# Fitting a nanobody to an acidic surface of a SiaC family protein

The site on this SiaC family regulatory phosphoprotein domain-containing protein, from unclassified Bacteroidota, posed a mixed chemical problem. Helical glutamates and an aspartate lay among methionines and an isoleucine, with a loop lysine nearby, so a binder had to cover greasy side chains without stranding charged ones. All structures and binding effects here were predicted by a model, and none was measured in an assay.

Target sequence: MENFEIIAKPGSHFKPSVKLVADTGECEIDGESYIEETAQFYQPIYDWLVEYMKTKKPLLFNFKLSYVNTSSSKHILFILRLLKQYSEDGNNVITNWFIEKGDMDTVEDVEDYMIITGLKIKIIKV

Starting nanobody: QVQLQESGGGLVQAGGSLRLSCAASGNIDSTMSRGWYRQAPGKEREFVAAILISGRTRYADSVKGRFTISRDNAKNTVYLQMNSLKPEDTAVYYCASISYDYWGQGTQVTVSS

In silico complex, binder last:
């Protein structure tokens, strides 16, 4: 399977950058998500993850999202549920969320994601 | 280091009430998000209730309207008030940080019919 990448334009705050690496299972979403057509943006990410998960290889997902609008948060939750199911199937999953020091709003959003999904997410203060 | 210690478990008749306490000690922010989880014999551990940094609360559907989570920041303690208890609430109750990094040893709650 091939890598998947979206490179956000400099100064854009509407969609984040995405990098999904097939050889290592290292995945990253970086930036802010203000996307209005969120299903269109997130669908290829789902498709990649589902295909990768057939390999049963380790998966590392790094979230570097500083803002997620309401529409995007539903898709973030779906990704997290995929990661939780993969972990429950006995696979190695590591999920990190990078948060600026002092950003307690994002901390609380991530804690809410953990409650909803049961997925352990490591909060990394930067 | 953070340590969580539960208390207040015991035996109670159906329809009764118990209040669980979770005292936190060590180098801890008194507003650290904490929650209650429970595990009945032969079942997976399940979420019960949480109180977040802002004071916002979350509840499992099975306990909504019967259980209330609260916090006393001065005592570094989170409480779970359990009312209208049912035999199905019988479990070991665990206090934990929402990050799942810190867990108490558990306290048994037994609800007899």

Numbering is sequential along each chain and follows no antibody scheme. Every replacement was in the binder, and every contact partner named belongs to the target. The starting nanobody was the initial running best.

## S33D and D101E

Binder Ser33 in CDR1 hydrogen-bonded to target Glu111, and Asp101 in CDR3 formed a salt bridge with target Lys120. S33D with D101E appeared to impair predicted binding severely. The model could not place the variant reliably. Asp33 may have been repelled by Glu111, although the longer acid at 101 could also have contributed.

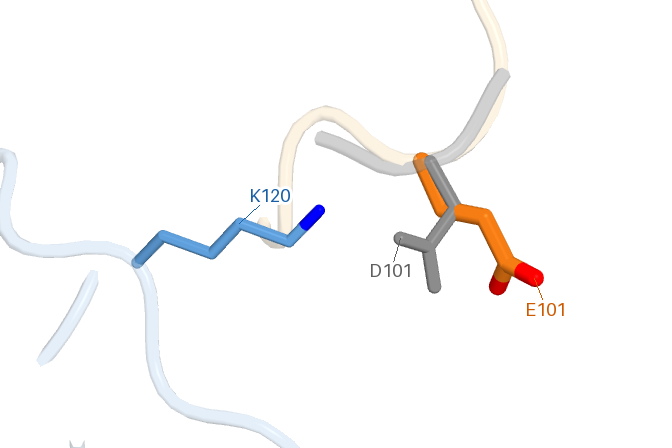
D101E beside target Lys120, with the old side chain gray, the new one orange and the target's residues blue. Throughout, dashed lines are the polar contacts of just the one model drawn; the description keeps to bonds found in a majority of the models.

## L52M and D101Q

Leu52 in CDR2 rested against target Glu108, while Asp101 paired with Lys120. L52M with D101Q was a large loss for predicted binding, and no dependable pose emerged. Neutral glutamine cannot form a salt bridge, which offered one explanation, but the two replacements were not separated.

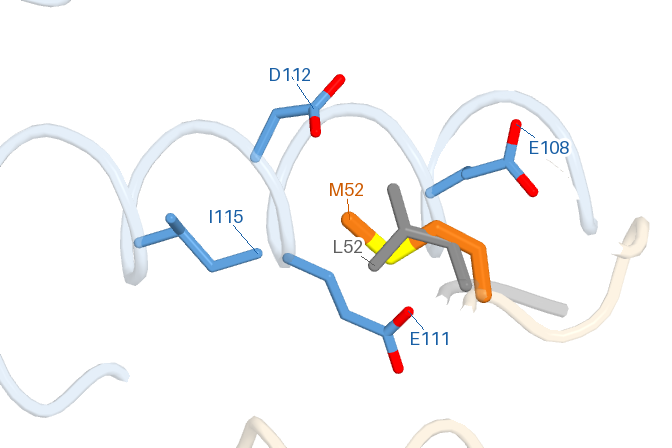
L52M among target Glu108, Glu111, Asp112 and Ile115.

## R58N and D101L

Arg58 in CDR2 and Asp101 formed salt bridges with target Asp112 and Lys120, respectively. When it came to R58N with D101L, modelled binding got much worse. The binder's position became uncertain, plausibly because both charges were removed at once.

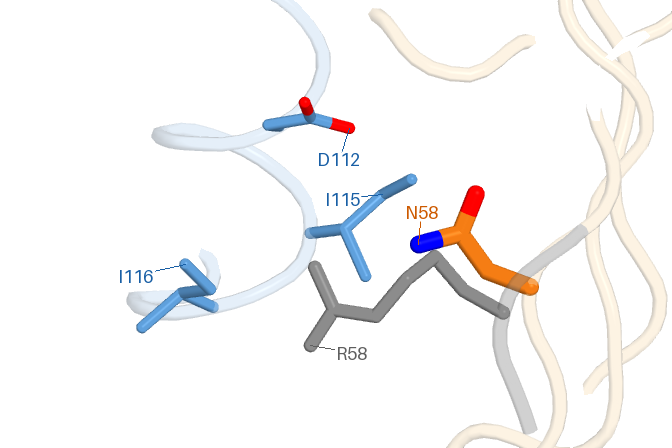
R58N near target Asp112, Ile115 and Ile116.

## S99P and Y100G

In CDR3, Ser99 grazed target Met114 and Lys120. Tyr100 lay against both and hydrogen-bonded to the Met114 backbone. In the S99P and Y100G variant, the predicted bond with the target was weaker than in the running best.

Pro99 packed against Met114 and Lys120, but Gly100 held no lasting contact. Binder Arg56 and Arg58 gained contacts with Glu108, while Ser54 lost its backbone hydrogen bond there and Ile98 left Glu111. A rigid proline beside a flexible glycine may have reshaped the loop.

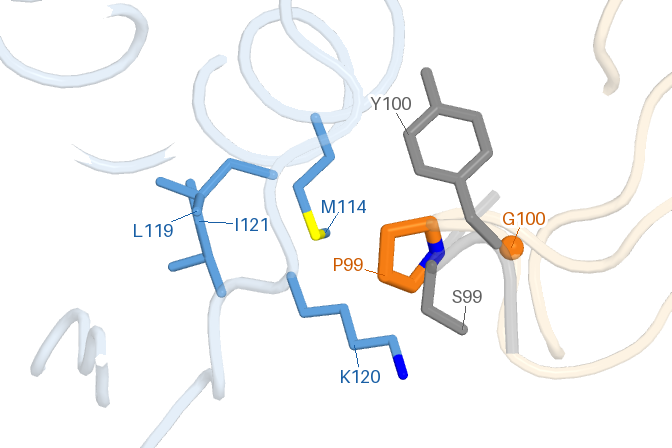
S99P and Y100G with target Met114, Leu119, Lys120 and Ile121.

## R58T and S99R

Arg58 paired with target Asp112, and Ser99 only skimmed Met114 and Lys120. Compared with the running best, R58T with S99R produced far looser predicted binding, without a credible pose. Threonine could not replace the salt bridge, and an arginine in another loop probably could not compensate.

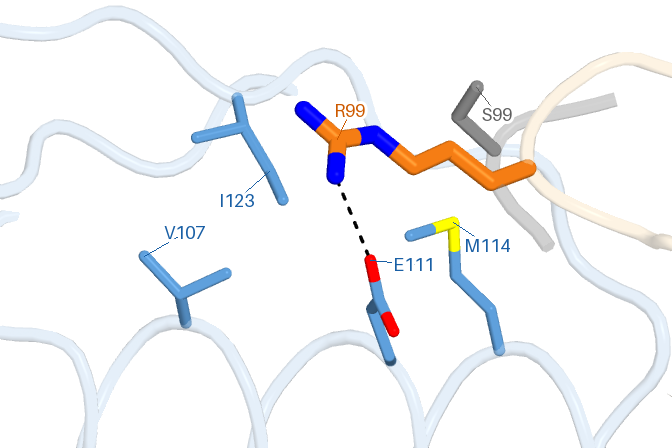
S99R near target Val107, Glu111, Met114 and Ile123.

## I53R and I98K

Ile53 in CDR2 contacted target Met104, and Ile98 in CDR3 covered Glu111 and Ile115. I53R with I98K appeared to impair modelled binding sharply. No trustworthy complex resulted. Despite the acids nearby, long charged side chains may have been poor substitutes for nonpolar packing.

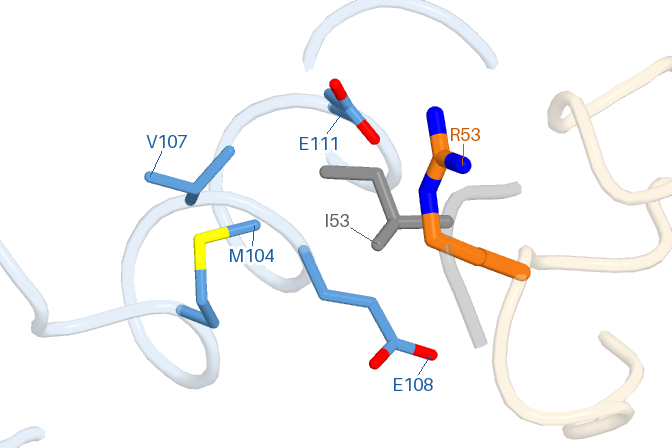
I53R near target Met104, Val107, Glu108 and Glu111.

## I53H and S99N

Ile53 leaned on target Met104, while Ser99 made glancing contact with Met114 and Lys120. I53H with S99N was a gain for predicted binding, and this design became the running best.

His53 kept the Met104 contact and added a backbone hydrogen bond with Glu108, while Asn99 settled against Met114. Moderately sized polar residues may have suited these partly greasy, partly charged spots, though neither could be credited alone.

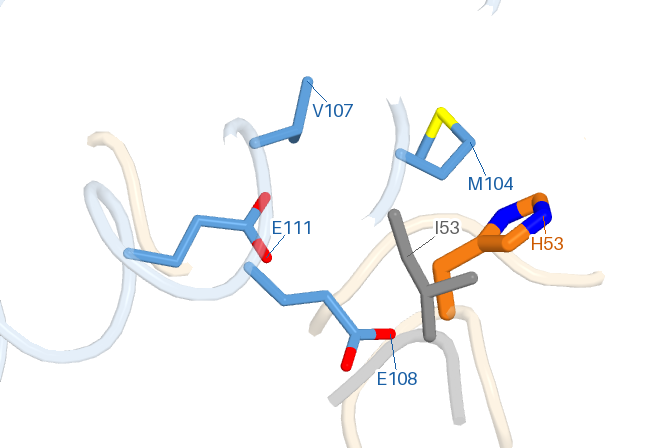
I53H with target Met104, Val107, Glu108 and Glu111.

## S54V and R58E

Ser54 in CDR2 hydrogen-bonded to target Glu108, including through the backbone, and Arg58 paired with Asp112. With S54V and R58E, predicted binding got far worse, and the pose was unreliable. Valine lacked the hydroxyl, and the charge reversal probably set an acid against Asp112.

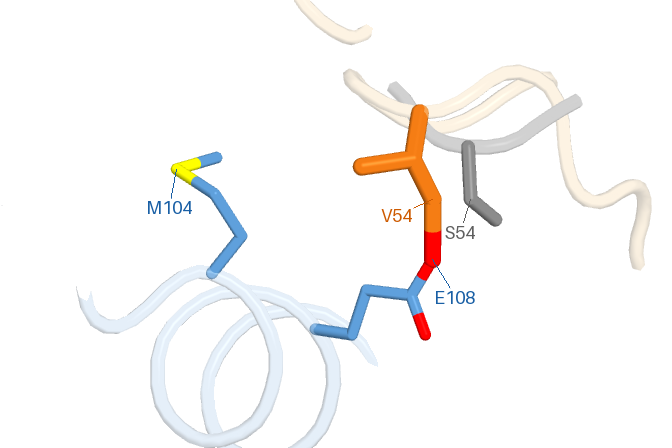
S54V beside target Met104 and Glu108.

## I98F and Y100H

Ile98 covered target Glu111 and Ile115. Tyr100 hydrogen-bonded to the Met114 backbone and lay against Met114, Gly118 and Lys120. In the I98F and Y100H variant, the modelled bond was much weaker than in the running best. No convincing pose was found. Phenylalanine may have been too bulky at 98, with the histidine's share unknown.

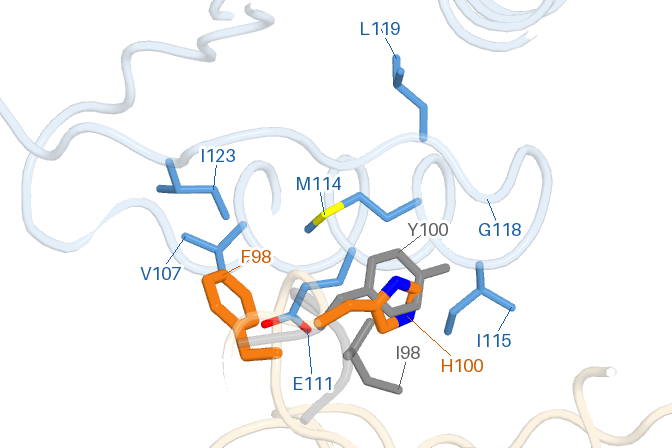
I98F and Y100H near target Glu111, Met114, Ile115 and Gly118.

## L52N and R56N

Leu52 rested on target Glu108, and Arg56 in CDR2 formed salt bridges with Glu108 and Asp112. L52N with R56N produced much looser predicted binding than the running best.

Both asparagines hydrogen-bonded to Glu108, but binder Ser54 lost its backbone bond to it. The new bonds apparently did not make up for losing nonpolar packing and salt bridges together.

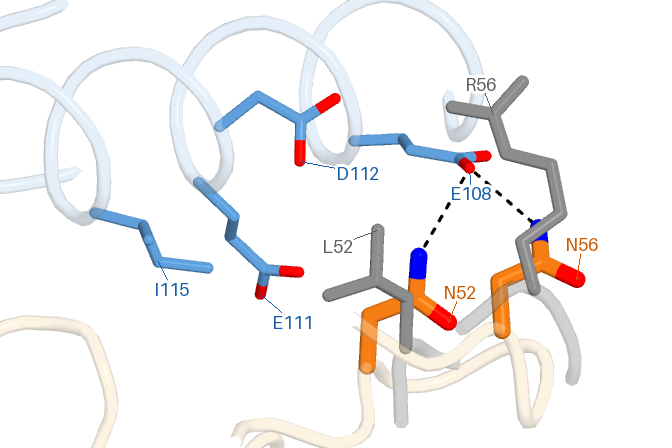
L52N and R56N with target Glu108, Glu111, Asp112 and Ile115.

## S33Y and I98M

Ser33 hydrogen-bonded to target Glu111, and Ile98 packed against Glu111 and Ile115. S33Y with I98M appeared to impair predicted binding greatly.

Tyr33 took over the packing on both residues, leaving Met98 without a steady partner. In CDR2, Leu52 reached Glu111, His53 reached Val107 and Arg58 paired with Glu108, but the Ser54 backbone bond and the Arg56 bridge to Asp112 disappeared. The large ring may have displaced its neighbours.

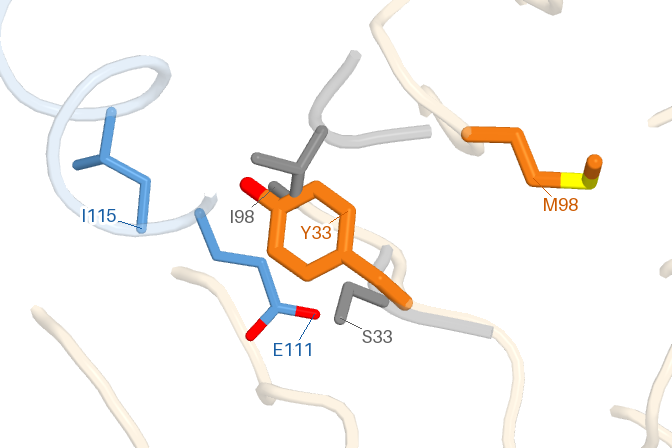
S33Y and I98M with target Glu111 and Ile115.

## L52W and R56H

Leu52 contacted target Glu108, and Arg56 bridged Glu108 and Asp112. L52W with R56H was a heavy loss for modelled binding. The complex could not be positioned with confidence, perhaps because two rings crowded CDR2 against the helix.

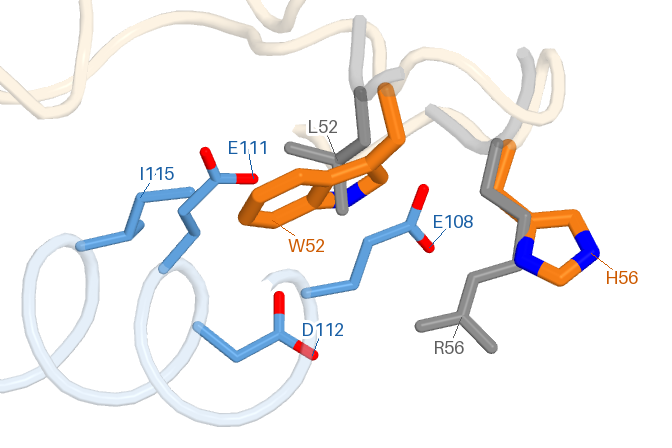
L52W and R56H near target Glu108, Glu111, Asp112 and Ile115.

## I98N and Y100Q

Ile98 sat on target Glu111 and Ile115, while Tyr100 spanned Met114, Gly118 and Lys120. When it came to I98N with Y100Q, predicted binding got worse.

Asn98 kept only Glu111, and Gln100 just brushed Lys120. Binder Asn99 exchanged its Met114 packing for a backbone hydrogen bond with Lys120. Losing nonpolar cover on Ile115 was a plausible cost.

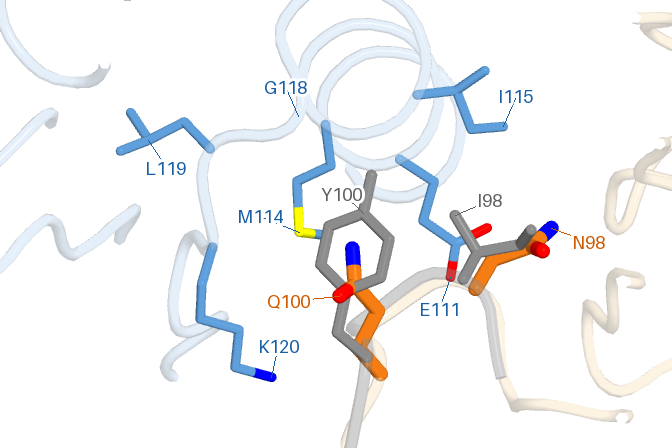
I98N and Y100Q with target Glu111, Met114, Ile115 and Lys120.

## L52M and R56S

Leu52 packed against target Glu108, and Arg56 paired with Glu108 and Asp112. In the L52M and R56S variant, the predicted bond was stronger than in the running best, and both replacements were carried forward.

Met52 stretched across Glu108, Glu111 and Ile115. Ser56 hydrogen-bonded to Glu108, and binder Arg58 gained a salt bridge with that residue, although Ser54 lost its backbone bond. Flexible methionine may have followed the helix more closely while Arg58 took over the charge pairing. The earlier loss with L52M therefore more likely reflected D101Q or the different background.

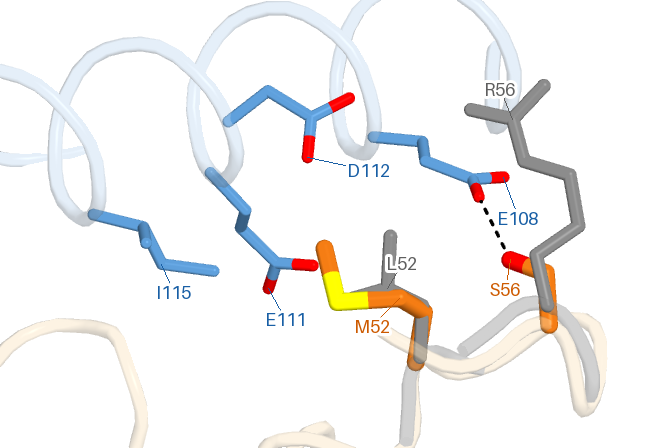
L52M and R56S with target Glu108, Glu111, Asp112 and Ile115.

## S33A and Y100S

Ser33 hydrogen-bonded to target Glu111. Tyr100 bonded to the Met114 backbone and covered Met114, Gly118, Leu119 and Lys120. S33A with Y100S produced far looser modelled binding than the running best.

Ala33 merely packed against Glu111, and Ser100 hardly reached Lys120. Binder Met52 lost Glu108, and Asp101 lost its salt bridge. Without its hydroxyl, position 33 may have left Glu111 short of a polar partner, though the tyrosine's contacts vanished too.

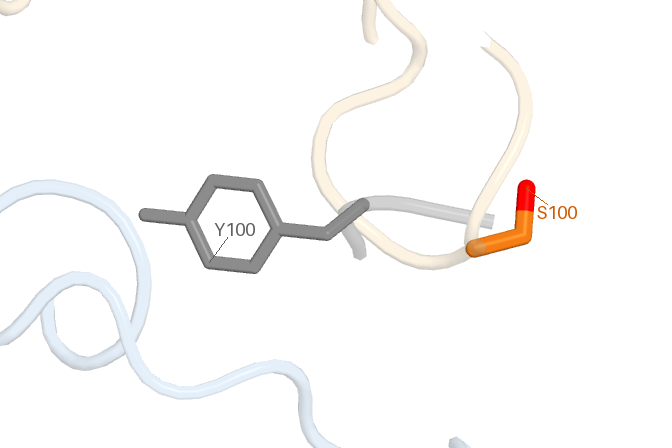
Close-up of Y100S in the binder.

## S54E and S56N

Ser54 and Ser56 each hydrogen-bonded to target Glu108. S54E with S56N appeared to have essentially no effect on predicted binding, and the running best stood.

Asn56 preserved its bond, while Glu54 only skimmed Met104. The Ser54 bond thus seemed dispensable here, and the tolerance of Asn56 cast suspicion on L52N in the earlier pairing.

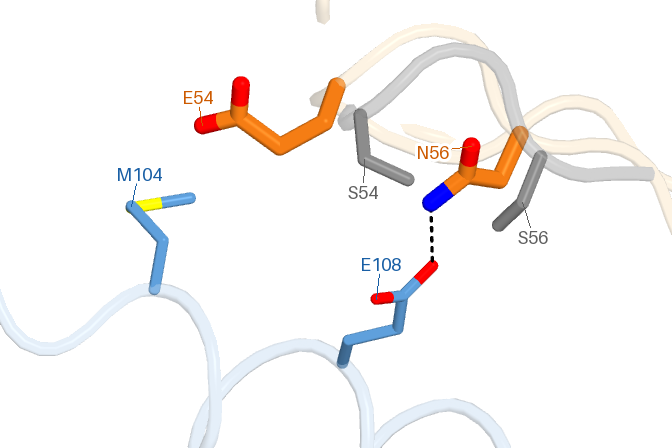
S54E and S56N with target Met104 and Glu108.

## I98V and Y100S

Ile98 packed against target Glu111 and Ile115, and Tyr100 covered Met114 and Gly118 through Lys120. I98V with Y100S was a gain for predicted binding and gave a new running best.

Val98 retained both contacts, Ser100 scarcely met Lys120, and binder Asn99 gained a backbone hydrogen bond with Lys120. Smaller side chains may have let CDR3 settle, though the contacts did not fully explain the gain. Since Y100S was acceptable here, S33A became the likelier cause of that earlier loss.

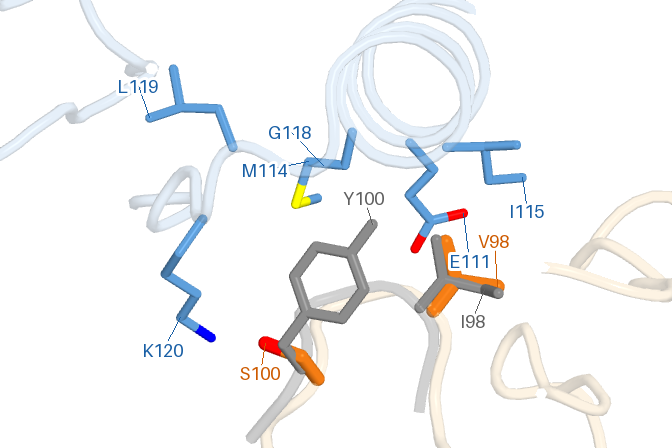
I98V and Y100S with target Glu111, Met114, Ile115 and Lys120.

## S56T and R58H

Ser56 hydrogen-bonded to target Glu108, and Arg58 bridged Glu108 and Asp112. With S56T and R58H, modelled binding got much worse.

Thr56 made only faint contact with Glu108. His58 hydrogen-bonded to Asp112 and packed against Ile115, but, being shorter and mostly neutral, it probably could not stand in for arginine between the acids.

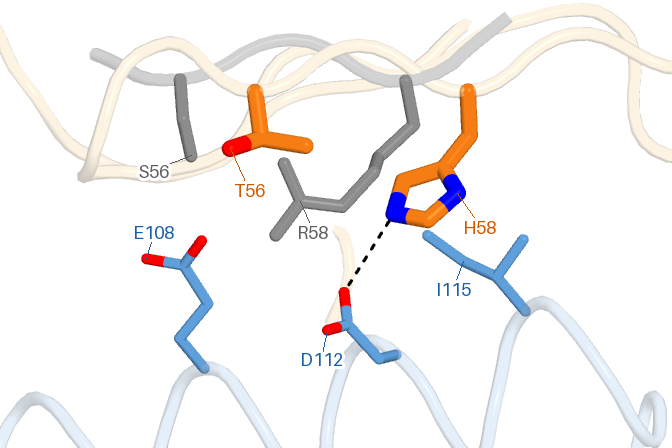
S56T and R58H with target Glu108, Asp112 and Ile115.

## S54R and S56E

Ser54 and Ser56 both donated hydrogen bonds to target Glu108. In the S54R and S56E variant, the predicted bond was far weaker than in the running best.

Arg54 formed salt bridges with Asp105 and Glu108, but Glu56 put a negative charge close to Glu108. That repulsion may have outweighed the new pairing.

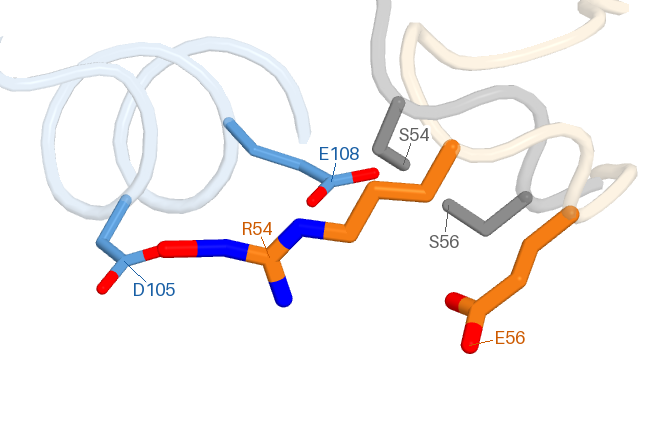
S54R and S56E with target Asp105 and Glu108.

## The overall best design

The best design carried L52M, I53H, R56S, I98V, S99N and Y100S. It was predicted to bind far better than the starting nanobody, with a confidently modelled interface.

Final sequence: QVQLQESGGGLVQAGGSLRLSCAASGNIDSTMSRGWYRQAPGKEREFVAAIMHSGSTRYADSVKGRFTISRDNAKNTVYLQMNSLKPEDTAVYYCASVNSDYWGQGTQVTVSS

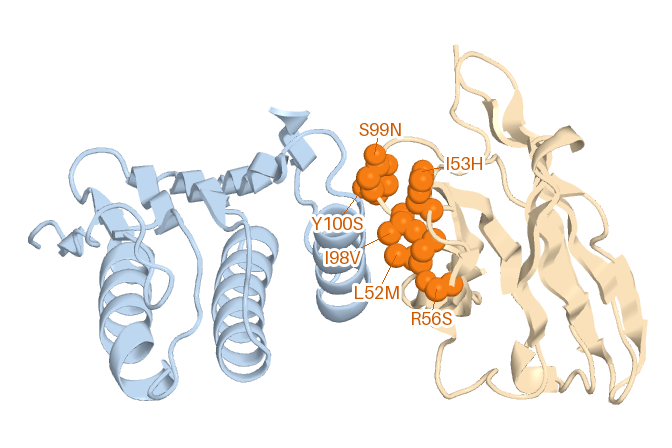
The whole final complex, with the target pale blue, the binder pale orange and side chains that differ from the start as orange spheres.

## What the target wanted from a binder

Because replacements came in pairs, the preferences at single positions remained inferences. The predictions favored three polar anchors on the binder: Ser33 for target Glu111, Arg58 for Glu108 and Asp112, and Asp101 for Lys120. Every design that altered one of them fared far worse.

Around target Ile115, they favored flexible methionine at binder position 52 and a compact, branched nonpolar residue at 98, alongside framework Phe47, which was never varied. His53 suited Met104, and a small neutral hydrogen-bond donor at 56 suited Glu108. Asn99 supplied a backbone bond with Lys120, position 54 tolerated glutamate, and position 100 did not need its tyrosine when paired with Val98.

The predictions disfavored acids at 33, 56 or 58 facing the acidic helix, large rings at 33, 52 or 98, and polar residues in place of the packing at 52 or 98. Extra positive charge was no general remedy, since every design that introduced an arginine or lysine was predicted to bind far more weakly.